# A minibinder for a Nudix hydrolase domain-containing protein from Opitutae

Target sequence: MGNNCACKLGVIPYRNLKCGKFEILLVTTLGGKWSLPKGNLIKRLGPTRTAQLEAYEEAGISGKIIDQPLSFERQSKQFTYYPFKVHKVFKDWPESSLRTRRWISMDEVGSYVKRKPILKILKTVNEKLF

Starting binder sequence: MVEEFKRIVKSAEEALKQDLSLATLKAKSEFYYAKFKILKDLVEKGTPAEVSDEHVEALLRMFELLQEFDEKMGEVAERDAQ

In silico complex, binder last:
């Protein structure tokens, strides 16, 4: 964690489909843009537990981190996202009144995600894990 | 002050053992989430004098229990719809 660098921790939530393809769970930011669940590092928890907690609060999911994270830096912030196999999707979740969530195929993520670094992370995960 | 959070954790554990209505489960989940947020803020912003390993353990336990409430609410909602 650098002097001028805030750390954002999140997940890339996915599920396998019976056809052998997979979907990514996207959530809206508070500004209404489609992205991945993320939040500020809680140092006492560490990065992976921070990411899992934010996935629960923002997207109403639980699951397992299954691989090394992917990261980028933007405007002096470090963004780190863990590939995350979703095991449960909760109907009621903490931020459900503030956010929308949607399962999106990799073929269609580009229609939802407009932020290029996030789209690059999703394409990288697709190449590495699927 | 960690003892108050430990008592809250214990009360949540005891509530999950009960056969509660969906409405009661929702109300308790909201109550425990509010307490969770207070503890999360303390763990995030508190000094070493204010926050111990026991606070972190209580936070993580509350995180588990909130997910159990959510799962139980799903189970009860499905049962009630039949």
């Amino acid at each position: 964690m650098g002097n001028n660098c805030a750390c954002k921790l999140g997940v890339i939530p996915y599920r396998n489909l019976k056809c052998g393809k997979f979907e990514i769970l996207l959530v809206t930011t508070l500004g209404g843009k489609w992205s991945l669940p993320k939040g500020n590092l809680i140092k006492r928890l560490g990065p992976t537990r921070t990411a899992q907690l934010e996935a629960y609060e923002e997207a109403g999911i639980s699951g397992k981190i299954i691989d090394q994270p992917l990261s980028f830096e933007r405007q002096s912030k470090q963004f780190t996202y863990y590939p995350f196999k979703v095991h449960k999707v909760f109907k009621d979740w903490p931020e459900s009144s503030l956010r929308t969530r949607r399962w999106i195929s990799m073929d269609e993520v580009g229609s939802y995600v407009k932020r290029k670094p996030i789209l690059k992370i999703l394409k990288t995960v697709n190449e590495k894990l699927f | 002050m960690v003892e108050e959070f430990k008592r809250i954790v214990k009360s949540a554990e005891e509530a999950l053992k009960q056969d509660l209505s969906l409405a009661t489960l929702k109300a308790k989940s909201e109550f425990y989430y509010a307490k969770f947020k207070i503890l999360k803020d303390l763990v995030e912003k508190g000094t070493p004098a204010e926050v111990s390993d026991e606070h972190v353990e209580a936070l993580l336990r509350m995180f588990e229990l909130l997910q159990e409430f959510d799962e139980k609410m799903g189970e009860v909602a499905e049962r009630d719809a039949q």

All structures and binding effects described here come from computational prediction, not laboratory measurement.

## Along the binder's helix 2

The first variant makes the replacement S29F in the binder's helix 2, where the serine has no lasting contact with the target. The predicted result is tighter binding than the starting design. F29 rests against P94 in a target loop, although binder L66 loses touch with target Y56. Aromatic rings often sit well against proline, which may explain the gain. This variant becomes the best design so far.

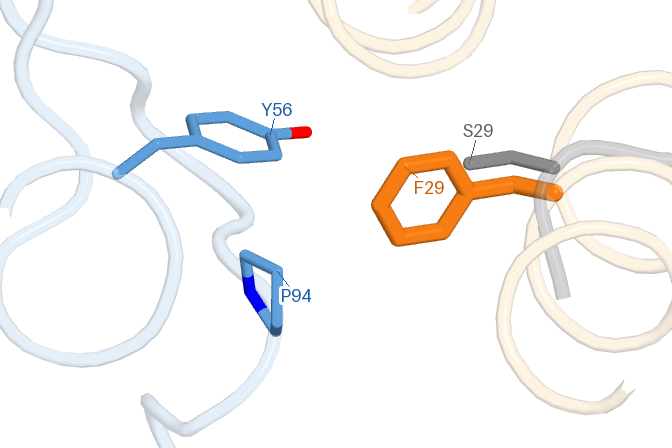
S29F near target Y56 and P94, with the old side chain in gray, the new one in orange and target residues in blue. In every panel, a dashed line is a polar contact in that particular model; the discussion ignores those that don't recur across predictions.

Next come K40F and F63Y together. Binder K40 lies against target I42, L53 and E57 and forms salt bridges with E54 and E57, while binder F63, in helix 3, touches target L53 and Y56. The binder bearing both is predicted to engage the target far less tightly than the best design so far. Its placement is too uncertain to read contacts from. Losing the lysine's charge or burying a new hydroxyl could each be costly, and both replacements are dropped.

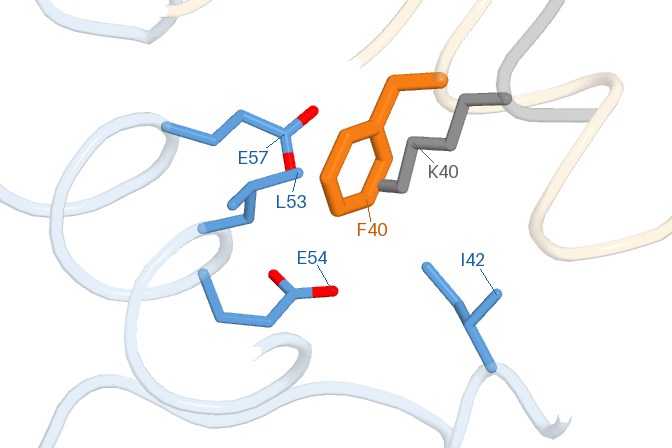
K40F with target I42, L53, E54 and E57.

Y33R is paired with Q67N. Binder Y33 hydrogen-bonds to target E57 and leans on E57 and P94, and binder Q67 meets target Y56 and F90. This variant is expected to bind more loosely than the best design so far. R33 leaves E57 for a salt bridge and a backbone hydrogen bond with target D92, while N67 moves to target S62 and K88. Binder F29 also trades target P94 for F90. The new polar links apparently do not make up for the disturbed arrangement, and the pair is discarded.

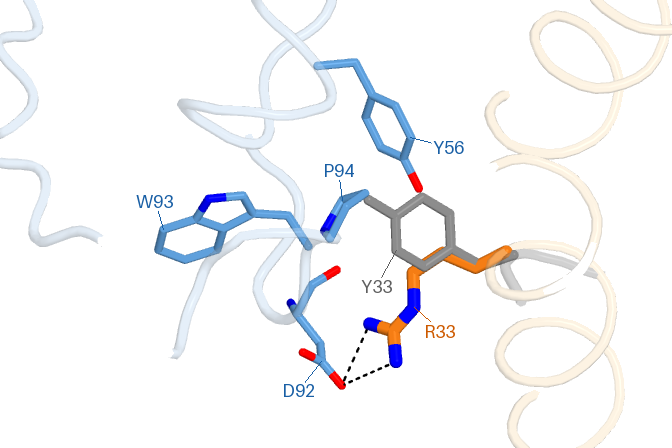
Y33R with target Y56, D92, W93 and P94, the old binder overlaid on the new pose.

Consider F29A with F36L, which removes the binder rings touching target P94 and target L53 and E57, respectively. Predicted binding is essentially unchanged. A29 makes no regular contact, L36 reaches target Y56 and E57, and binder Y33 gives up E57 while gaining W93. Binder L66 and M73 also pick up target Y56 and D92. This repacking may offset the loss of F29, so its ring is not indispensable in every setting. Both phenylalanines stay.

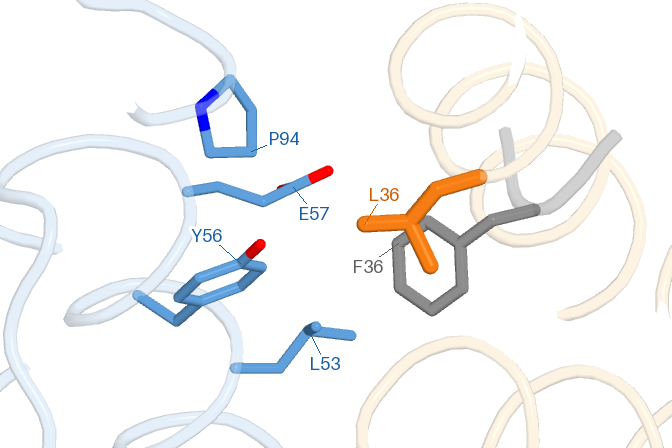
F36L with target L53, Y56, E57 and P94.

## Around target Y56 and its neighboring loop

Binder L66 contacts target Y56 through a backbone hydrogen bond. When L66M is introduced into the best design so far, predicted binding holds steady. Methionine keeps that bond and also lies against Y56, while binder F29 reaches target W93. Either flexible nonpolar side chain seems adequate here, and leucine is retained.

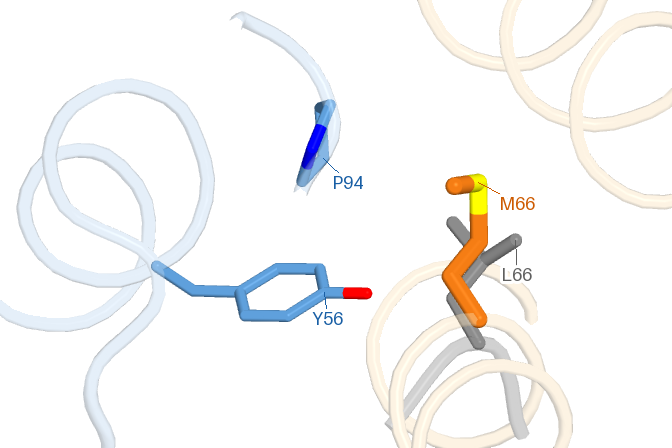
L66M with target Y56 and P94.

F29M replaces the binder ring that sits on target P94. The prediction this time is looser binding. M29 only grazes target Y56 and no longer holds P94, though binder L66 gains contact with Y56. With no second replacement to compensate, a flexible chain appears to be a poor substitute for a flat ring against this proline. F29 remains.

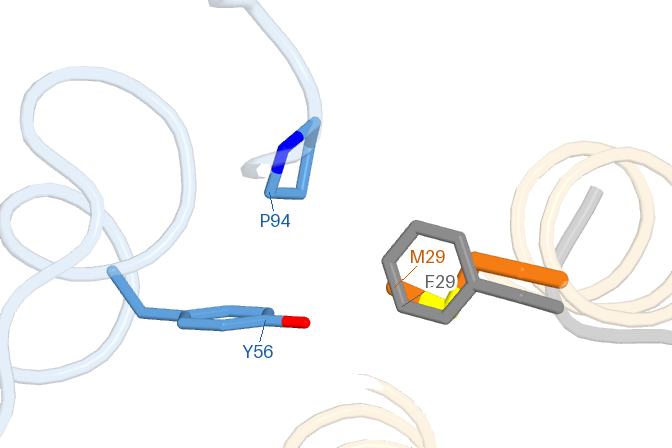
F29M with target Y56 and P94.

The next variant combines E44S and D70N. Binder E44 touches target I42, and binder D70 hydrogen-bonds to target Y56 while lying against Y56 and F90. The binder bearing this pair is predicted to engage the target about as tightly as the best design so far. Both new residues preserve those contacts, and N70 adds a hydrogen bond to the backbone of target D92. Neither acidic charge seems essential, but the added bond brings no evident benefit, and the pair is set aside.

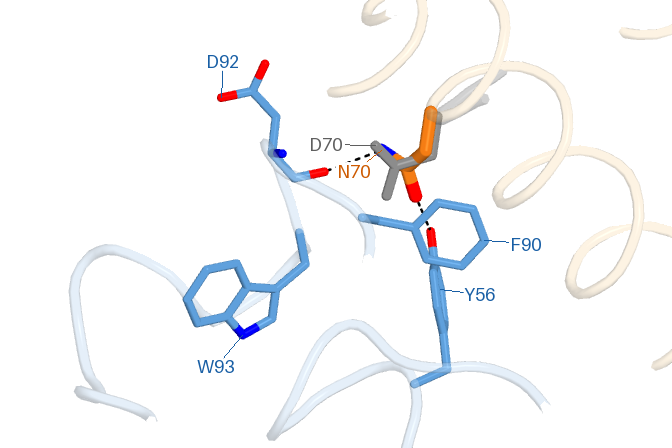
D70N with target Y56, F90, D92 and W93.

E44R and D70S revisit the same binder positions, one beside target I42 and the other against target Y56 and F90. This variant is likely to bind more tightly than the best design so far, according to the prediction. Binder R44 touches target N40 as well as I42. S70 keeps the aspartate's contacts and hydrogen-bonds to the backbone of target D92, while binder F29, L66 and M73 gain target W93, Y56 and D92, respectively.

Asparagine made the same hydrogen bonds, so serine's small size may matter by letting the surfaces settle closer. The arginine could also contribute. Both replacements join F29 in the new best design so far.

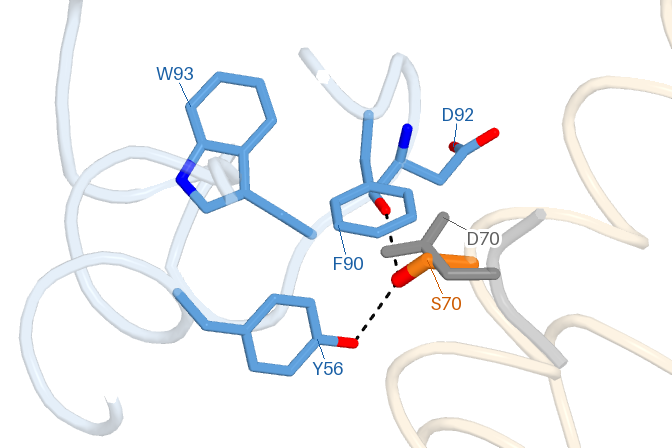
D70S with target Y56, F90, D92 and W93.

Take S70V on its own, which replaces the binder serine bonded to target Y56 and the D92 backbone. It is predicted to hurt binding severely. V70 touches target F90 and D92 but makes neither hydrogen bond, and the contacts just gained by binder F29, L66 and M73 disappear. A branched, nonpolar side chain probably leaves the target's polar groups unsatisfied and crowds the site. Serine stays.

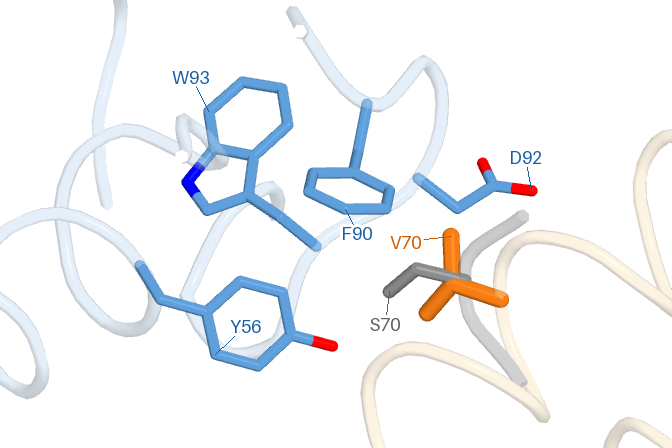
S70V with target Y56, F90, D92 and W93.

## The leucines facing target L45

Binder L60 rests against target L45 and R49. When L60I is introduced, modelled binding stays level with the best design so far. Isoleucine reaches the same partners, although binder F36 and K40 fit less closely against target E57. The patch seems to accept either branching pattern, and L60 is kept.

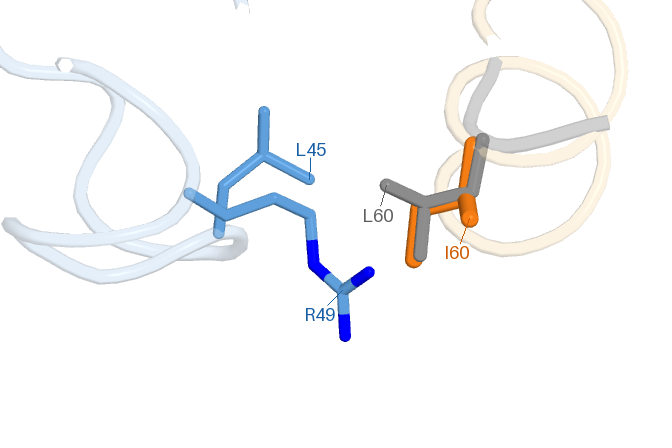
L60I with target L45 and R49.

L59V shortens the neighboring binder leucine, which touches target L45. The computed outcome is much the same binding. Valine still reaches L45, again with less contact from binder F36 and K40 to target E57. A smaller nonpolar group appears sufficient, but it offers no advantage and is not carried forward.

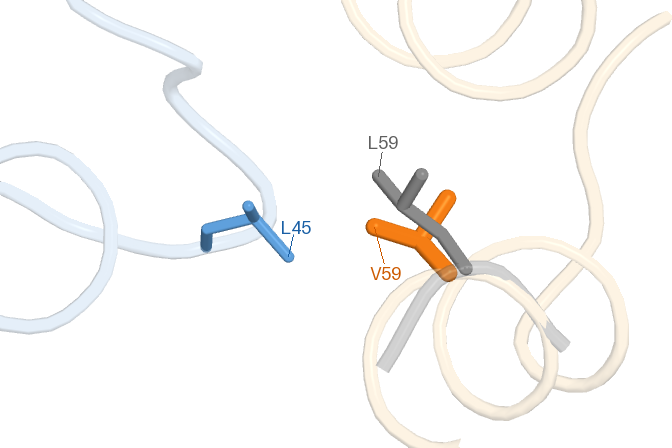
L59V with target L45.

## Polar side chains across both helices

S70E comes with E78W. Binder S70 links target Y56 to the D92 backbone and touches F90, whereas binder E78 has no regular partner on the target. The binder bearing both is predicted to engage the target less tightly than the best design so far. E70 keeps Y56 and F90 but loses the D92 bond, binder F29 lets go of target W93 and P94, and W78 finds no partner. A long acidic side chain near the acidic D92 is a plausible cause, though an indirect effect of W78 cannot be excluded. Neither is kept.

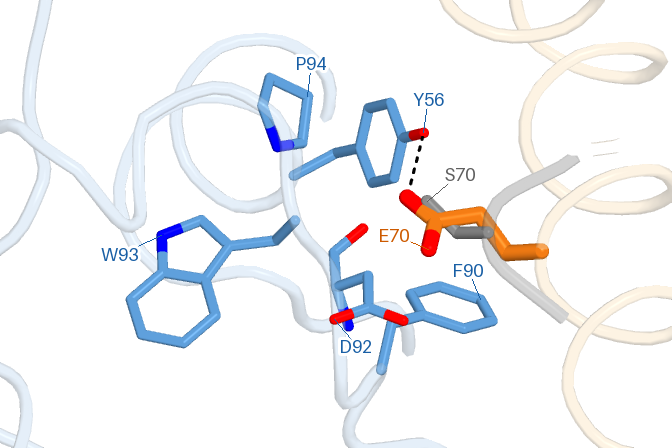
S70E with target Y56, F90, D92, W93 and P94.

Y33H and K40F change the binder residues that make polar links to target E57, with K40 also bridging to E54 and touching I42 and L53. This variant is expected to bind far more loosely than the best design so far. H33 retains only target P94, and F40 touches I42 and E54 without any charge pairing. The target's glutamates probably suffer from losing their partners. Both variants containing K40F fare very poorly, which points to the lysine, although neither tests it alone. Y33 and K40 remain.

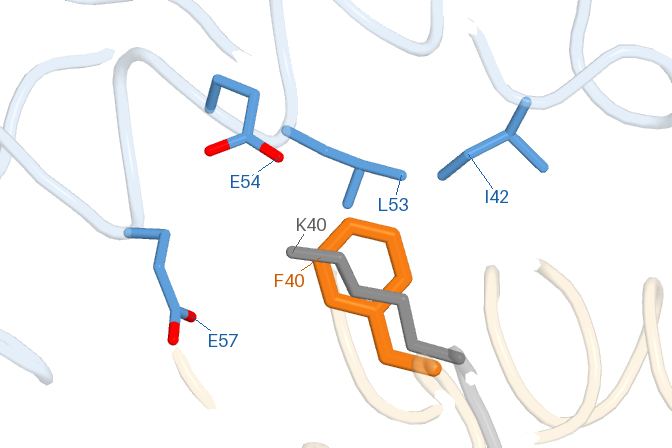
K40F with target I42, L53, E54 and E57.

Now consider K26R with R44E. Binder K26 only brushes target D92, and binder R44 lies against target N40 and I42. Together the replacements make little predicted difference to binding. R26 forms a salt bridge with D92, while E44 hydrogen-bonds to N40 and keeps I42. This hints that serine drove the earlier gain from E44R and D70S, though R26 could be masking a loss at position 44. The best design so far is unchanged.

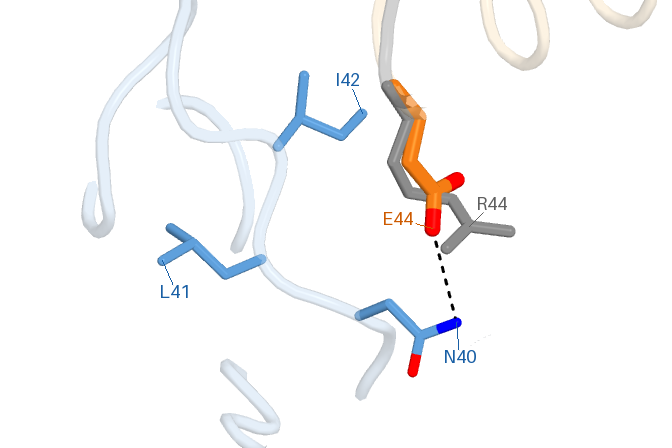
R44E with target N40, L41 and I42.

D53E and E71R alter the binder's salt bridges from D53 to target R44 and from E71 to target K88. When both are introduced, predicted binding holds steady. E53 loses its partner, and R71 only skims target K88 and F90. Elsewhere, binder Y33 gains a hydrogen bond to target E95 and binder V51 settles against target R44. These outlying bridges may be worth little because water competes for their charges. The original residues stay.

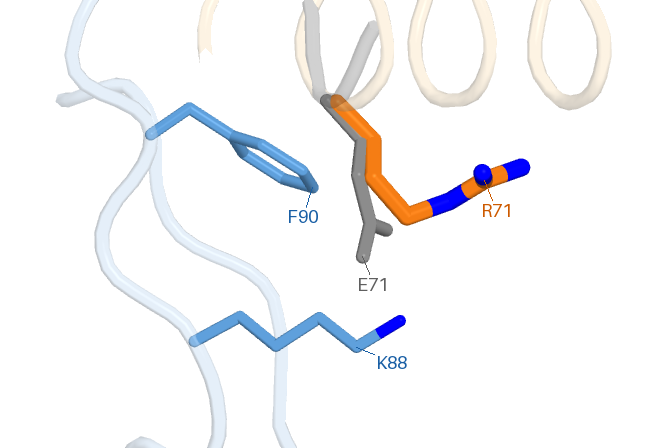
E71R with target K88 and F90.

G74E adds a side chain where the binder's glycine only just reaches target D92. The forecast is binding similar to the best design so far. E74 touches target K91 without forming a salt bridge, and binder Y33 bonds to target E95. Meanwhile, binder K40 and S70 sit less snugly against target L53 and Y56. Gains and losses may cancel, and glycine is retained.

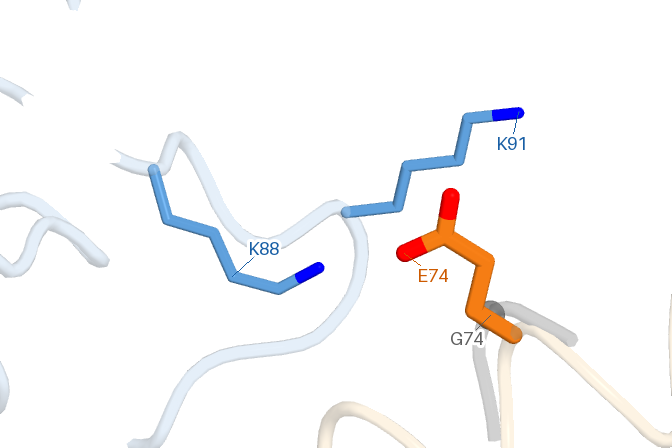
G74E with target K88 and K91.

## Helix 2 and the loop that follows it

F36I replaces the binder ring lying against target L53 and E57. The binder bearing it is predicted to engage the target as tightly as the best design so far. Yet I36 makes no lasting contact, and binder K40, D53 and L59 lose links to target L53, R44 and L45, respectively. The contacts do not explain this tolerance, though it agrees with the variant containing F36L. F36 stays.

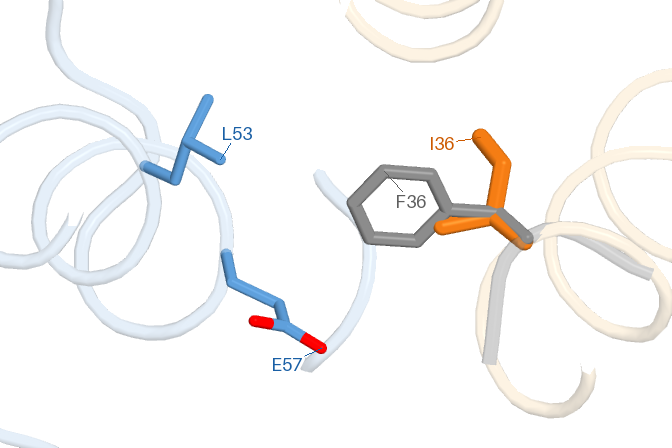
F36I with target L53 and E57.

A49S changes a binder loop residue that has no regular contact with the target. Binding is likely on par with the best design so far, by the prediction. Serine finds no partner either, presumably because the position is too far from the target, and the replacement is not adopted.

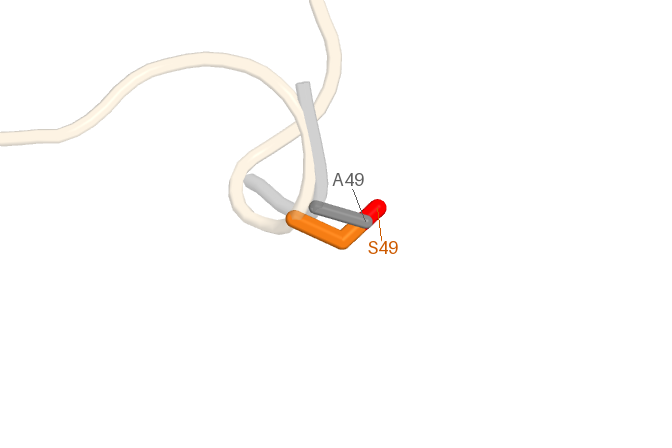
A49S, with no target residue near enough to be drawn.

## The interface as a whole

The best design overall carries S29F, E44R and D70S. It is predicted to bind far better than the starting design, with a confidently modelled interface.

Final binder sequence: MVEEFKRIVKSAEEALKQDLSLATLKAKFEFYYAKFKILKDLVRKGTPAEVSDEHVEALLRMFELLQEFSEKMGEVAERDAQ

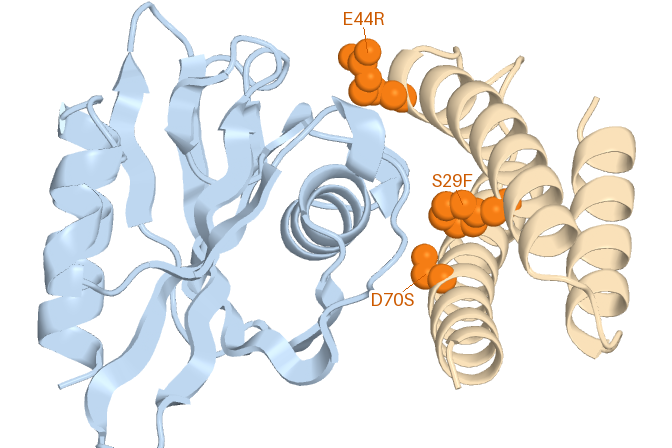
The final complex, with the target in pale blue, the binder in pale orange and side chains that differ from the start as orange spheres.

The predictions favor a small polar residue at binder position 70, where serine hydrogen-bonds to target Y56 and the D92 backbone. They also favor phenylalanine at 29 against target W93 and P94. Binder K40 and Y33 appear to anchor the acidic patch of target E54 and E57, while F63 and Q67 cover target L53, Y56 and F90. These last four binder residues were changed only in pairs, so their individual importance is less certain.

Binder positions 36, 59, 60 and 66 tolerate the other nonpolar side chains tried, and 26, 44, 49, 53, 71 and 74 show some latitude too. The predictions argue against valine at 70 and methionine at 29, and more tentatively against glutamate at 70 or any change that leaves the target's E54 and E57 without polar partners.